Researcher: An arginine on a helix, flanked by acidic residues, stands out at this site on a MoaD/ThiS family protein from Actinomycetaceae. The binder is an antibody Fv.

The target is: MRITIRYFAAASAAVGTESAVIEVADDSNETVVDLVRRSTDRDIDDLLAASSFLVNEELVDAQATLAQALGASSLSDEAVTSVADRSGIRLDVLPPFAGG

The starting design is: VH: EVQLQESGPSLVKPSQTLSLTCSVTGDSVTSAHRSWIRKFPGNKLEYMGYISEYGVRVYHPSLKSRISITRDTSKNQYYLQLNSVTTEDTATYYCARGQLEYWGQGTSVTVSS VL: DIVLTQSPATLSVTPGDSVSLSCRASQSVRSYFHWYQQKSHESPRLLIKYASTRVSGIPSRFSGSGSGTDFTLSINSVETEDFGMYFCQQALRAVTTFGGGTKLEIK

In silico complex, binder last:
Amino acid sequence: MRITIRYFAAASAAVGTESAVIEVADDSNETVVDLVRRSTDRDIDDLLAASSFLVNEELVDAQATLAQALGASSLSDEAVTSVADRSGIRLDVLPPFAGG
Amino acid sequence: EVQLQESGPSLVKPSQTLSLTCSVTGDSVTSAHRSWIRKFPGNKLEYMGYISEYGVRVYHPSLKSRISITRDTSKNQYYLQLNSVTTEDTATYYCARGQLEYWGQGTSVTVSS
Amino acid sequence: DIVLTQSPATLSVTPGDSVSLSCRASQSVRSYFHWYQQKSHESPRLLIKYASTRVSGIPSRFSGSGSGTDFTLSINSVETEDFGMYFCQQALRAVTTFGGGTKLEIK
Repeated sequence: MRITIRYFAAASAAVGTESAVIEVADDSNETVVDLVRRSTDRDIDDLLAASSFLVNEELVDAQATLAQALGASSLSDEAVTSVADRSGIRLDVLPPFAGG
Repeated sequence: EVQLQESGPSLVKPSQTLSLTCSVTGDSVTSAHRSWIRKFPGNKLEYMGYISEYGVRVYHPSLKSRISITRDTSKNQYYLQLNSVTTEDTATYYCARGQLEYWGQGTSVTVSS
Repeated sequence: DIVLTQSPATLSVTPGDSVSLSCRASQSVRSYFHWYQQKSHESPRLLIKYASTRVSGIPSRFSGSGSGTDFTLSINSVETEDFGMYFCQQALRAVTTFGGGTKLEIK
């Protein structure tokens, strides 16, 4: 499947783009943070350690797999493929706001 | 049956803009991400960039300053624009779909005075 | 930047021979790795996706193996229609790259 990653604020600057699409294998056990890390050749580990993540607008644990973030046991689950076909899968990278 | 067909000029002068069209039949241009790839003399392939189903555009870093990929859903087409071409942009240009499972026939473009 | 190095650059064989083509990535691409064939005057054709999954319609004499950094495309009993260029691709990153190619030619 393909997913859209959206990089907000400092994440966009660190990666050099506001969004990207990456491939994810149907049997992938990659975590949310793993998916964002591999999307780019840039070193963004410090940014990712400080960031929050949304999957389809729901806050998720960075160490959750994509399937877990979507409430499924596998990316080949019908519930996942239905969401992907109907509205797509978005992964948002939200770095912390500076103190004002 | 999904088909892709490139069209555009075969000869472009240096410093001009190369404009190519990919005409899509058999599915909607928004049903998959749409790529441009080129093959240089000597059989080197370069992935130039894509436009996704949702309009997300991603470009090869070496081309980012002079490339644009756009689409027109009413015509079921997507486009490559490459500004300020040089002889090093001489290549066969391909449009392709998805995980590159469907390719156009390719169009040969020469950049020469 | 992930560099893919294909070897050998040229492989000369007789139809009926079995061959292996190598591709090495400069860093792990896990199994986000694909193989393509391009015959003379044709567009590239996807052969193997995700290192080892043969695309529908591809003959069973083609197989892929490997993960991480070292990948192999095997052709069991090469047929005359198999001669041409073979390219590997990493699909780990949002911006994908190709190897330099291996030319499979008749001896």

Modeller: All structures and outcomes here are computed, not measured. Binder residues carry H: or L: for the heavy or light chain, target residues have no prefix, and numbering is sequential along each chain.

Researcher: The first round makes H:Ser31Gln, H:Tyr54Asn and L:Leu92Gln. The serine has no lasting contact, the tyrosine grazes Thr4 and the Ser87 region, and the leucine rests against Arg38, hydrogen-bonding to it through its own backbone.

Modeller: The set is predicted to be tolerated, without gain, so the starting design remains the incumbent. L:Gln92 keeps both Arg38 interactions and the other two contribute little contact, which probably explains the tie.

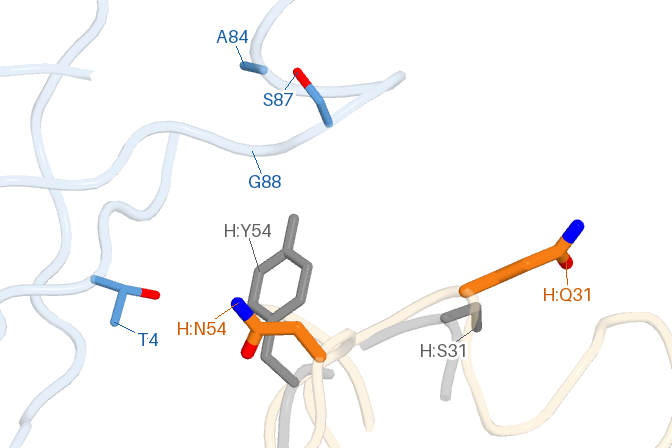
H:Tyr54Asn and H:Ser31Gln, with old side chains gray, new ones orange, and target residues Thr4, Ala84, Ser87 and Gly88 blue. Throughout, dashed lines are the polar contacts of just the one model drawn; only those that persist from model to model count as bonds in the text.

Researcher: What about L:Tyr32Asp? This tyrosine lies against Glu23, Val24, Ala25, Glu30 and Arg38, hydrogen-bonding to the last two and the Ala25 backbone.

Modeller: That is predicted to be severely damaging, and no reliable pose emerges. Aspartate is probably too short to replace the ring, and brings negative charge near two glutamates.

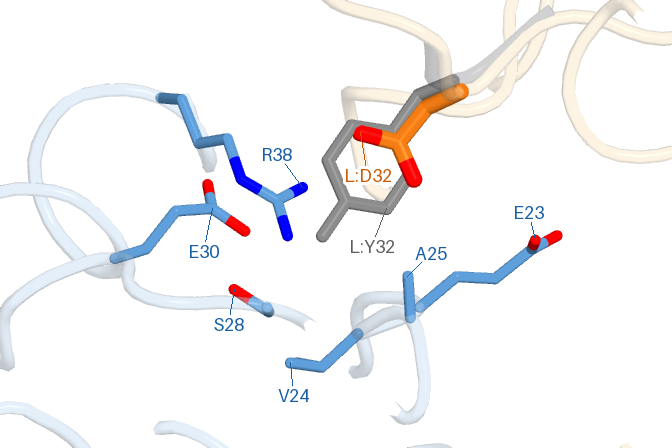
L:Tyr32Asp, overlaid on the incumbent's pose, with Glu23, Glu30 and Arg38.

Researcher: And L:Arg93Tyr? The arginine forms a salt bridge with Asp41 and hydrogen bonds to the Arg38 and Thr40 backbones.

Modeller: The swap is predicted to be very damaging, leaving the binder's placement uncertain. A neutral ring presumably cannot replace a charged group that serves both an acid and backbone carbonyls.

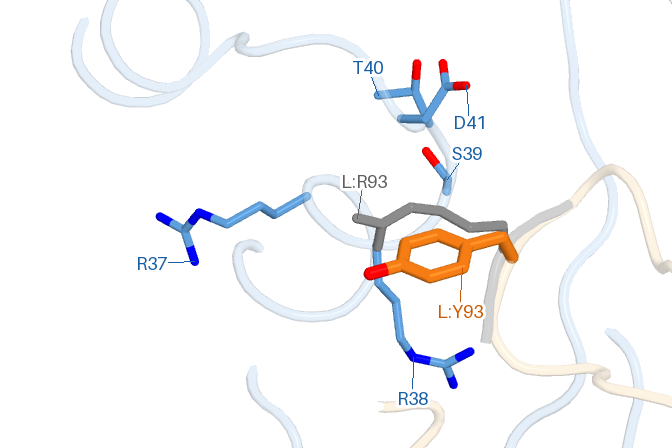
L:Arg93Tyr beside Arg38, Thr40 and Asp41.

Researcher: Next come H:Tyr54Phe, L:Leu92Phe and L:Arg93Pro, changing the tyrosine near Thr4, the leucine on Arg38 and the partner of Asp41.

Modeller: Together they are predicted to be highly damaging, with no dependable complex. Proline is a plausible cause, since it removes the charge and constrains the loop, but this round cannot separate the swaps.

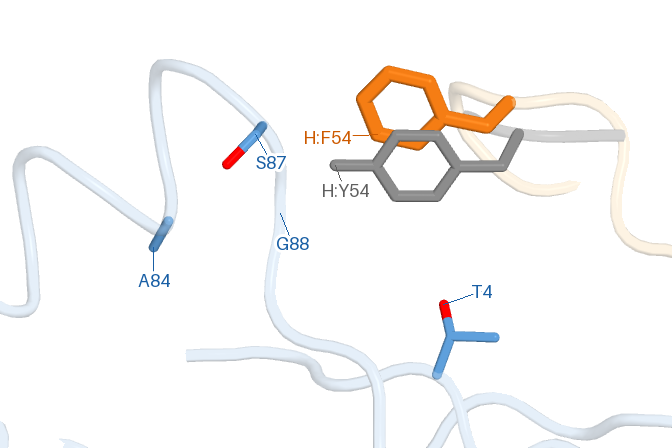
H:Tyr54Phe, overlaid on the incumbent's pose, with Thr4, Ala84 and Ser87.

Researcher: How do H:Tyr50Leu, H:Tyr54Arg and L:Tyr32Leu fare? H:Tyr50 contacts Val21 and bonds to its backbone, H:Tyr54 skims Thr4, and L:Tyr32 sits among Glu23, Glu30 and Arg38.

Modeller: They are predicted to be severely damaging, and the pose is unresolved. Leucine cannot make either tyrosine's side-chain hydrogen bonds, which may explain the loss.

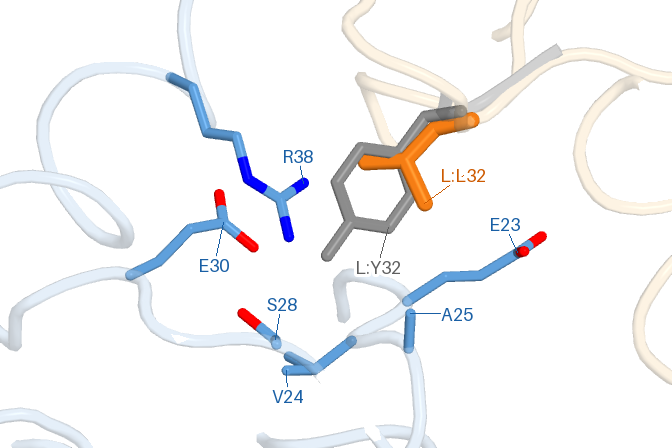
L:Tyr32Leu, overlaid on the incumbent's pose, with Ala25, Glu30 and Arg38.

Researcher: Then H:His33Asp, H:Arg34Trp and H:Gln99Glu. The histidine leans on Arg2, the arginine has no stable target contact, and the glutamine hydrogen-bonds to Glu23.

Modeller: This combination is predicted to be advantageous and becomes the incumbent. H:Asp33 gains a salt bridge with Arg2, and H:Glu99 also reaches Arg2, though it sits near the like-charged Glu23. Acid around Arg2 may outweigh that repulsion. H:Trp34 makes no steady contact, but could contribute indirectly.

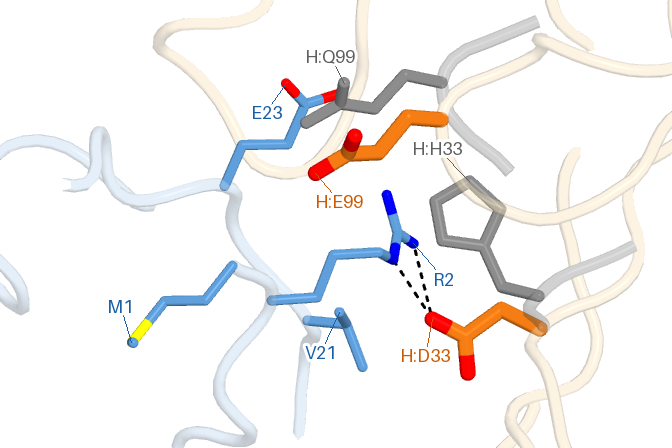
H:Gln99Glu and H:His33Asp with Arg2, Val21 and Glu23.

Researcher: From there, what of H:Asp33His, H:Tyr54Glu and L:Arg30Gly? The aspartate pairs with Arg2, the tyrosine now bonds to the Ser87 backbone, and the arginine pairs with Glu30.

Modeller: These are predicted to be strongly damaging, with no trustworthy arrangement. Removing salt bridges from both chains at once is a likely reason.

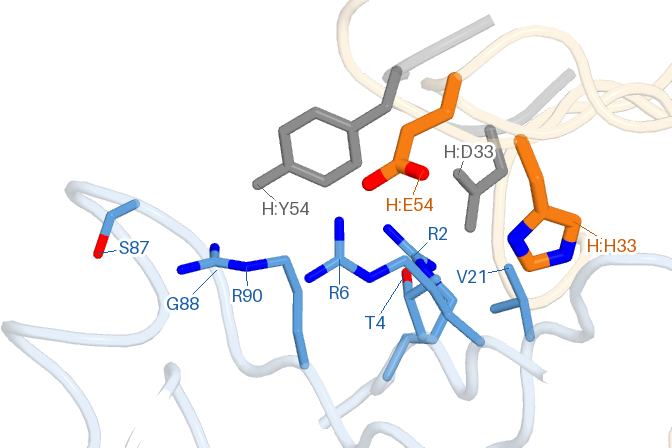
H:Tyr54Glu and H:Asp33His with Arg2, Arg6, Ser87 and Arg90.

Researcher: Another round combines H:Tyr54Pro, L:Arg30Tyr and L:Leu92Ile, whose old residues meet Ser87, Glu30 and Arg38 respectively.

Modeller: It is predicted to be very damaging, and no clear pose results. Losing the charge opposite Glu30 could matter, as could proline reshaping CDR-H2.

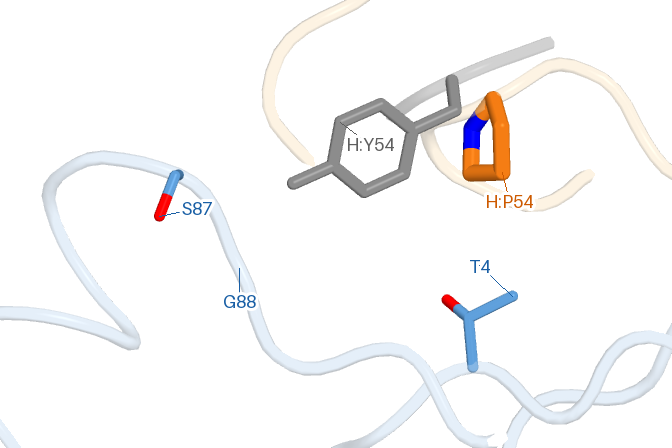
H:Tyr54Pro near Thr4, Ser87 and Gly88.

Researcher: What about H:Ser52Asp, H:Tyr54Asp and L:Val95Leu? The serine brushes Val21, the tyrosine has its Ser87 bond, and the valine has no persistent contact.

Modeller: The trio is predicted to be advantageous, and all three carry forward. H:Asp54 forms a salt bridge with Arg90, H:Asp52 only skims the target, and L:Leu95 still lacks steady contact. Nearby, L:Ala94 trades its Ser39 backbone bond for contact with Ala20. The new charge pair may help, though no variant isolates it.

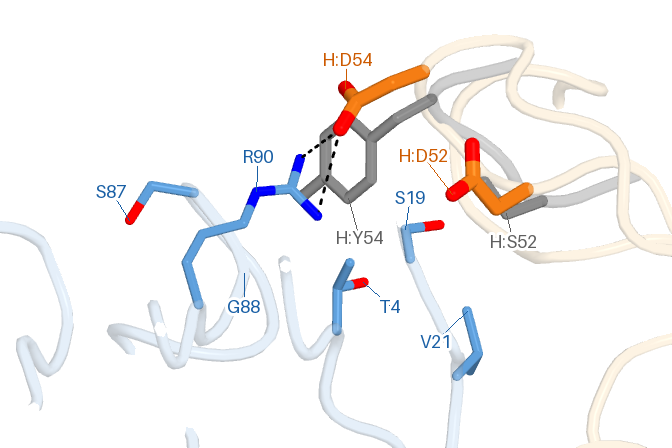
H:Tyr54Asp and H:Ser52Asp with Thr4, Ser19, Val21 and Arg90.

Researcher: Now take H:Tyr50Met, H:Glu99Tyr and L:Arg93Asn. The tyrosine holds Val21, the glutamate touches Arg2 and Glu23, and the arginine engages Arg38, Thr40 and Asp41.

Modeller: That set is predicted to be damaging, so the incumbent stays. H:Tyr99 adds bonds to the Met1 and Arg2 backbones, but H:Met50 touches Val21 without a hydrogen bond, and L:Asn93 merely rests on Ser39. The lost bonds and salt bridge apparently outweigh the gains.

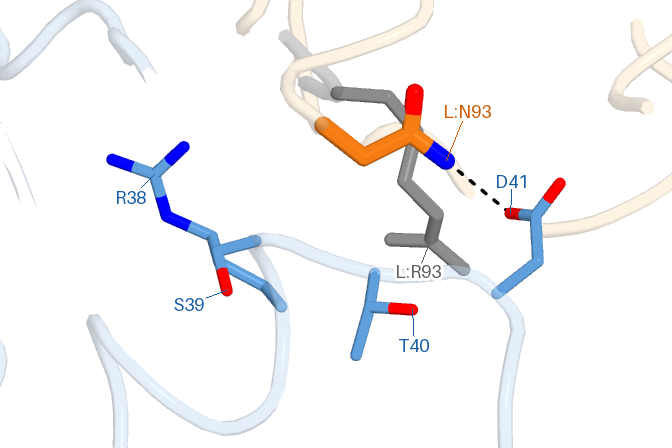
L:Arg93Asn with Arg38, Ser39, Thr40 and Asp41.

Researcher: And L:Leu92Phe alone? The leucine lies against Arg38 and bonds to it through its own backbone.

Modeller: By itself, the swap is predicted to be advantageous, and it joins the incumbent. Phenylalanine keeps both interactions. L:Ala94 regains its Ser39 bond and L:Ala91 meets Glu23, while L:Tyr50 loses its Glu23 bond. A flat ring may suit arginine's planar, charged end, which suggests this swap is not what spoils the earlier set containing L:Arg93Pro.

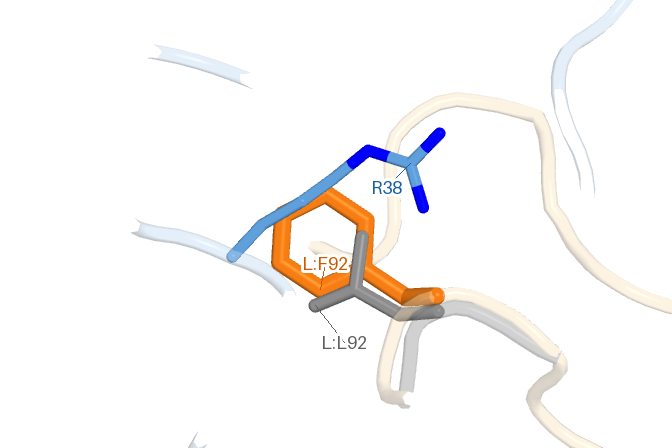
L:Leu92Phe beside Arg38.

Researcher: Next are H:Glu99Lys, L:Phe92Asp and L:Arg93Gln, replacing the acid by Arg2 and Glu23, the ring on Arg38 and the charge opposite Asp41.

Modeller: The round is predicted to be severely damaging. H:Lys99 touches only Arg2, L:Asp92 keeps just the backbone bond, and L:Gln93 hydrogen-bonds to Asp41 without a salt bridge. The modelled grip around Arg38 seems to loosen, and neither new charge finds a salt-bridge partner.

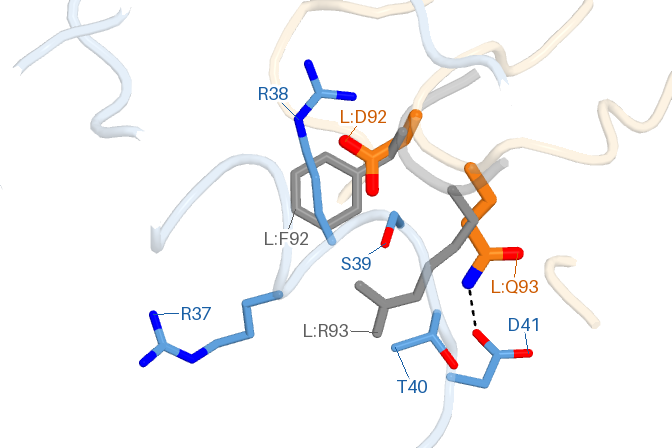
L:Arg93Gln and L:Phe92Asp with Arg38, Thr40 and Asp41.

Researcher: What does L:Tyr32Trp do? The tyrosine still bonds to Ala25, Glu30 and Arg38 while touching Glu23 and Val24.

Modeller: Even this aromatic swap is predicted to be highly damaging. Tryptophan contacts Glu23, Glu30 and Arg38 and bonds to the Glu23 backbone, but loses the original hydrogen bonds and the contacts with Val24 and Ala25. The position appears to need tyrosine's particular shape and hydroxyl.

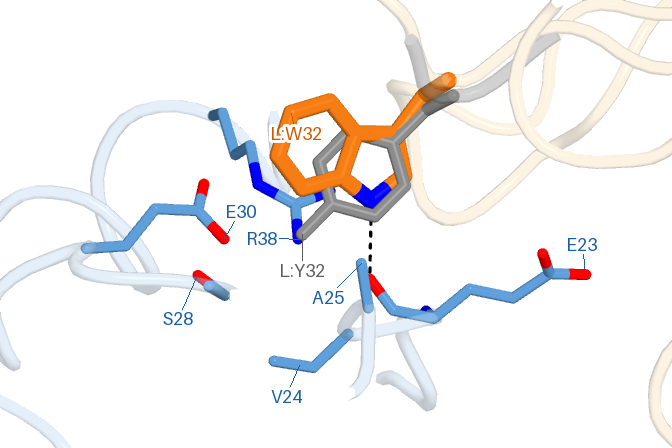
L:Tyr32Trp among Glu23, Val24, Ala25, Glu30 and Arg38.

Researcher: Consider H:Arg57Ala, L:Tyr32Met and L:Tyr50Asn. The arginine grazes Thr17, L:Tyr32 has that same network, and L:Tyr50 covers Ala25.

Modeller: They are predicted to be very damaging. L:Met32 retains only Glu23, and the other two have no steady contact. Stripping both rings from around Ala25 is probably the main cost.

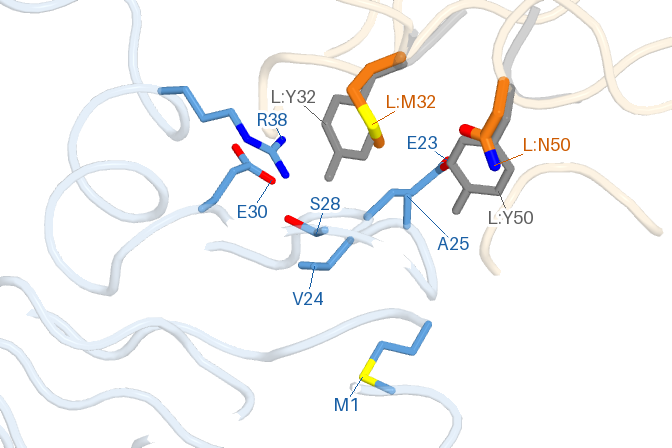
L:Tyr32Met and L:Tyr50Asn with Glu23, Ala25, Glu30 and Arg38.

Researcher: How about H:Asp52Tyr, L:Phe92Tyr and L:Arg93Lys? The aspartate now bonds to Ser19, the phenylalanine lies on Arg38, and the arginine links Asp41 with the Arg38 and Thr40 backbones.

Modeller: The combination is predicted to be damaging and is not kept. H:Tyr52 exchanges the Ser19 bond for contact with Arg2 and Val21, and L:Tyr92 preserves its interactions. L:Lys93 keeps the salt bridge and Thr40 bond but loses the bond to the Arg38 backbone. Those lost bonds may contribute, as may H:Glu99 leaving Arg2.

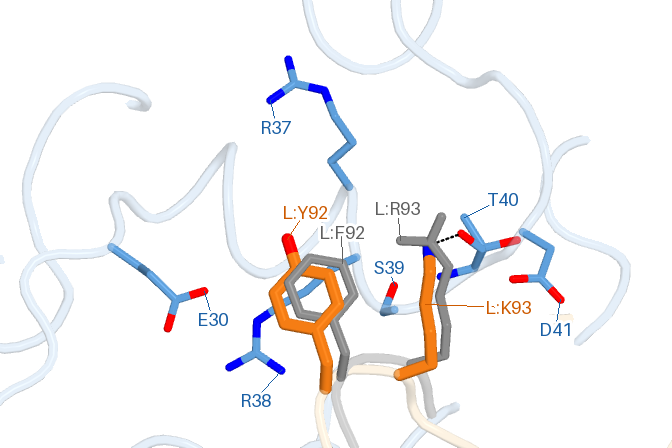
L:Arg93Lys and L:Phe92Tyr with Arg38, Thr40 and Asp41.

Researcher: Which design comes out best?

Modeller: The one carrying H:His33Asp, H:Arg34Trp, H:Ser52Asp, H:Tyr54Asp, H:Gln99Glu, L:Leu92Phe and L:Val95Leu. It is predicted to be far better than the start, with a confidently modelled interface.

Its sequence is: VH: EVQLQESGPSLVKPSQTLSLTCSVTGDSVTSADWSWIRKFPGNKLEYMGYIDEDGVRVYHPSLKSRISITRDTSKNQYYLQLNSVTTEDTATYYCARGELEYWGQGTSVTVSS VL: DIVLTQSPATLSVTPGDSVSLSCRASQSVRSYFHWYQQKSHESPRLLIKYASTRVSGIPSRFSGSGSGTDFTLSINSVETEDFGMYFCQQAFRALTTFGGGTKLEIK

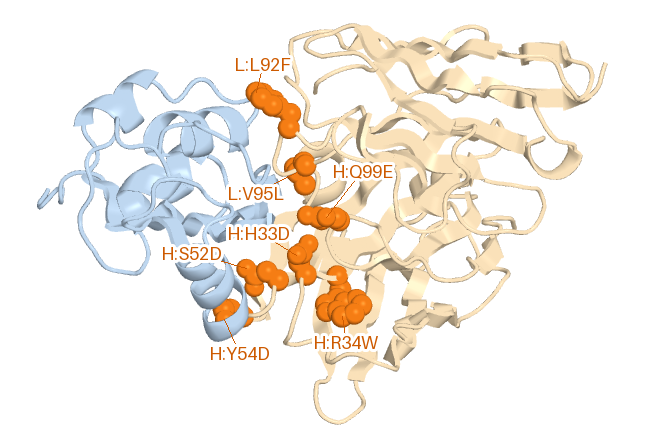
The whole final complex, target pale blue and binder pale orange, with side chains that differ from the start as orange spheres.

Researcher: So what does this target want from a binder?

Modeller: Around Arg38, the predictions favor L:Tyr32 for its ring and hydroxyl, L:Phe92 for packing, and L:Arg93 for reaching both Asp41 and the neighboring backbone. Single swaps support all three.

On the evidence of combined swaps, they also favor heavy-chain acids facing the target's strand arginines: H:Asp33 and H:Glu99 by Arg2, and H:Asp54 by Arg6 and Arg90. H:Asp52 bonds to Ser19, H:Tyr50 holds the Val21 backbone, and L:Arg30 pairs with Glu30.

They argue against removing those salt bridges or replacing L:Tyr32 or L:Arg93. Every variant that changes either residue fares worse, even when the substitute is chemically similar.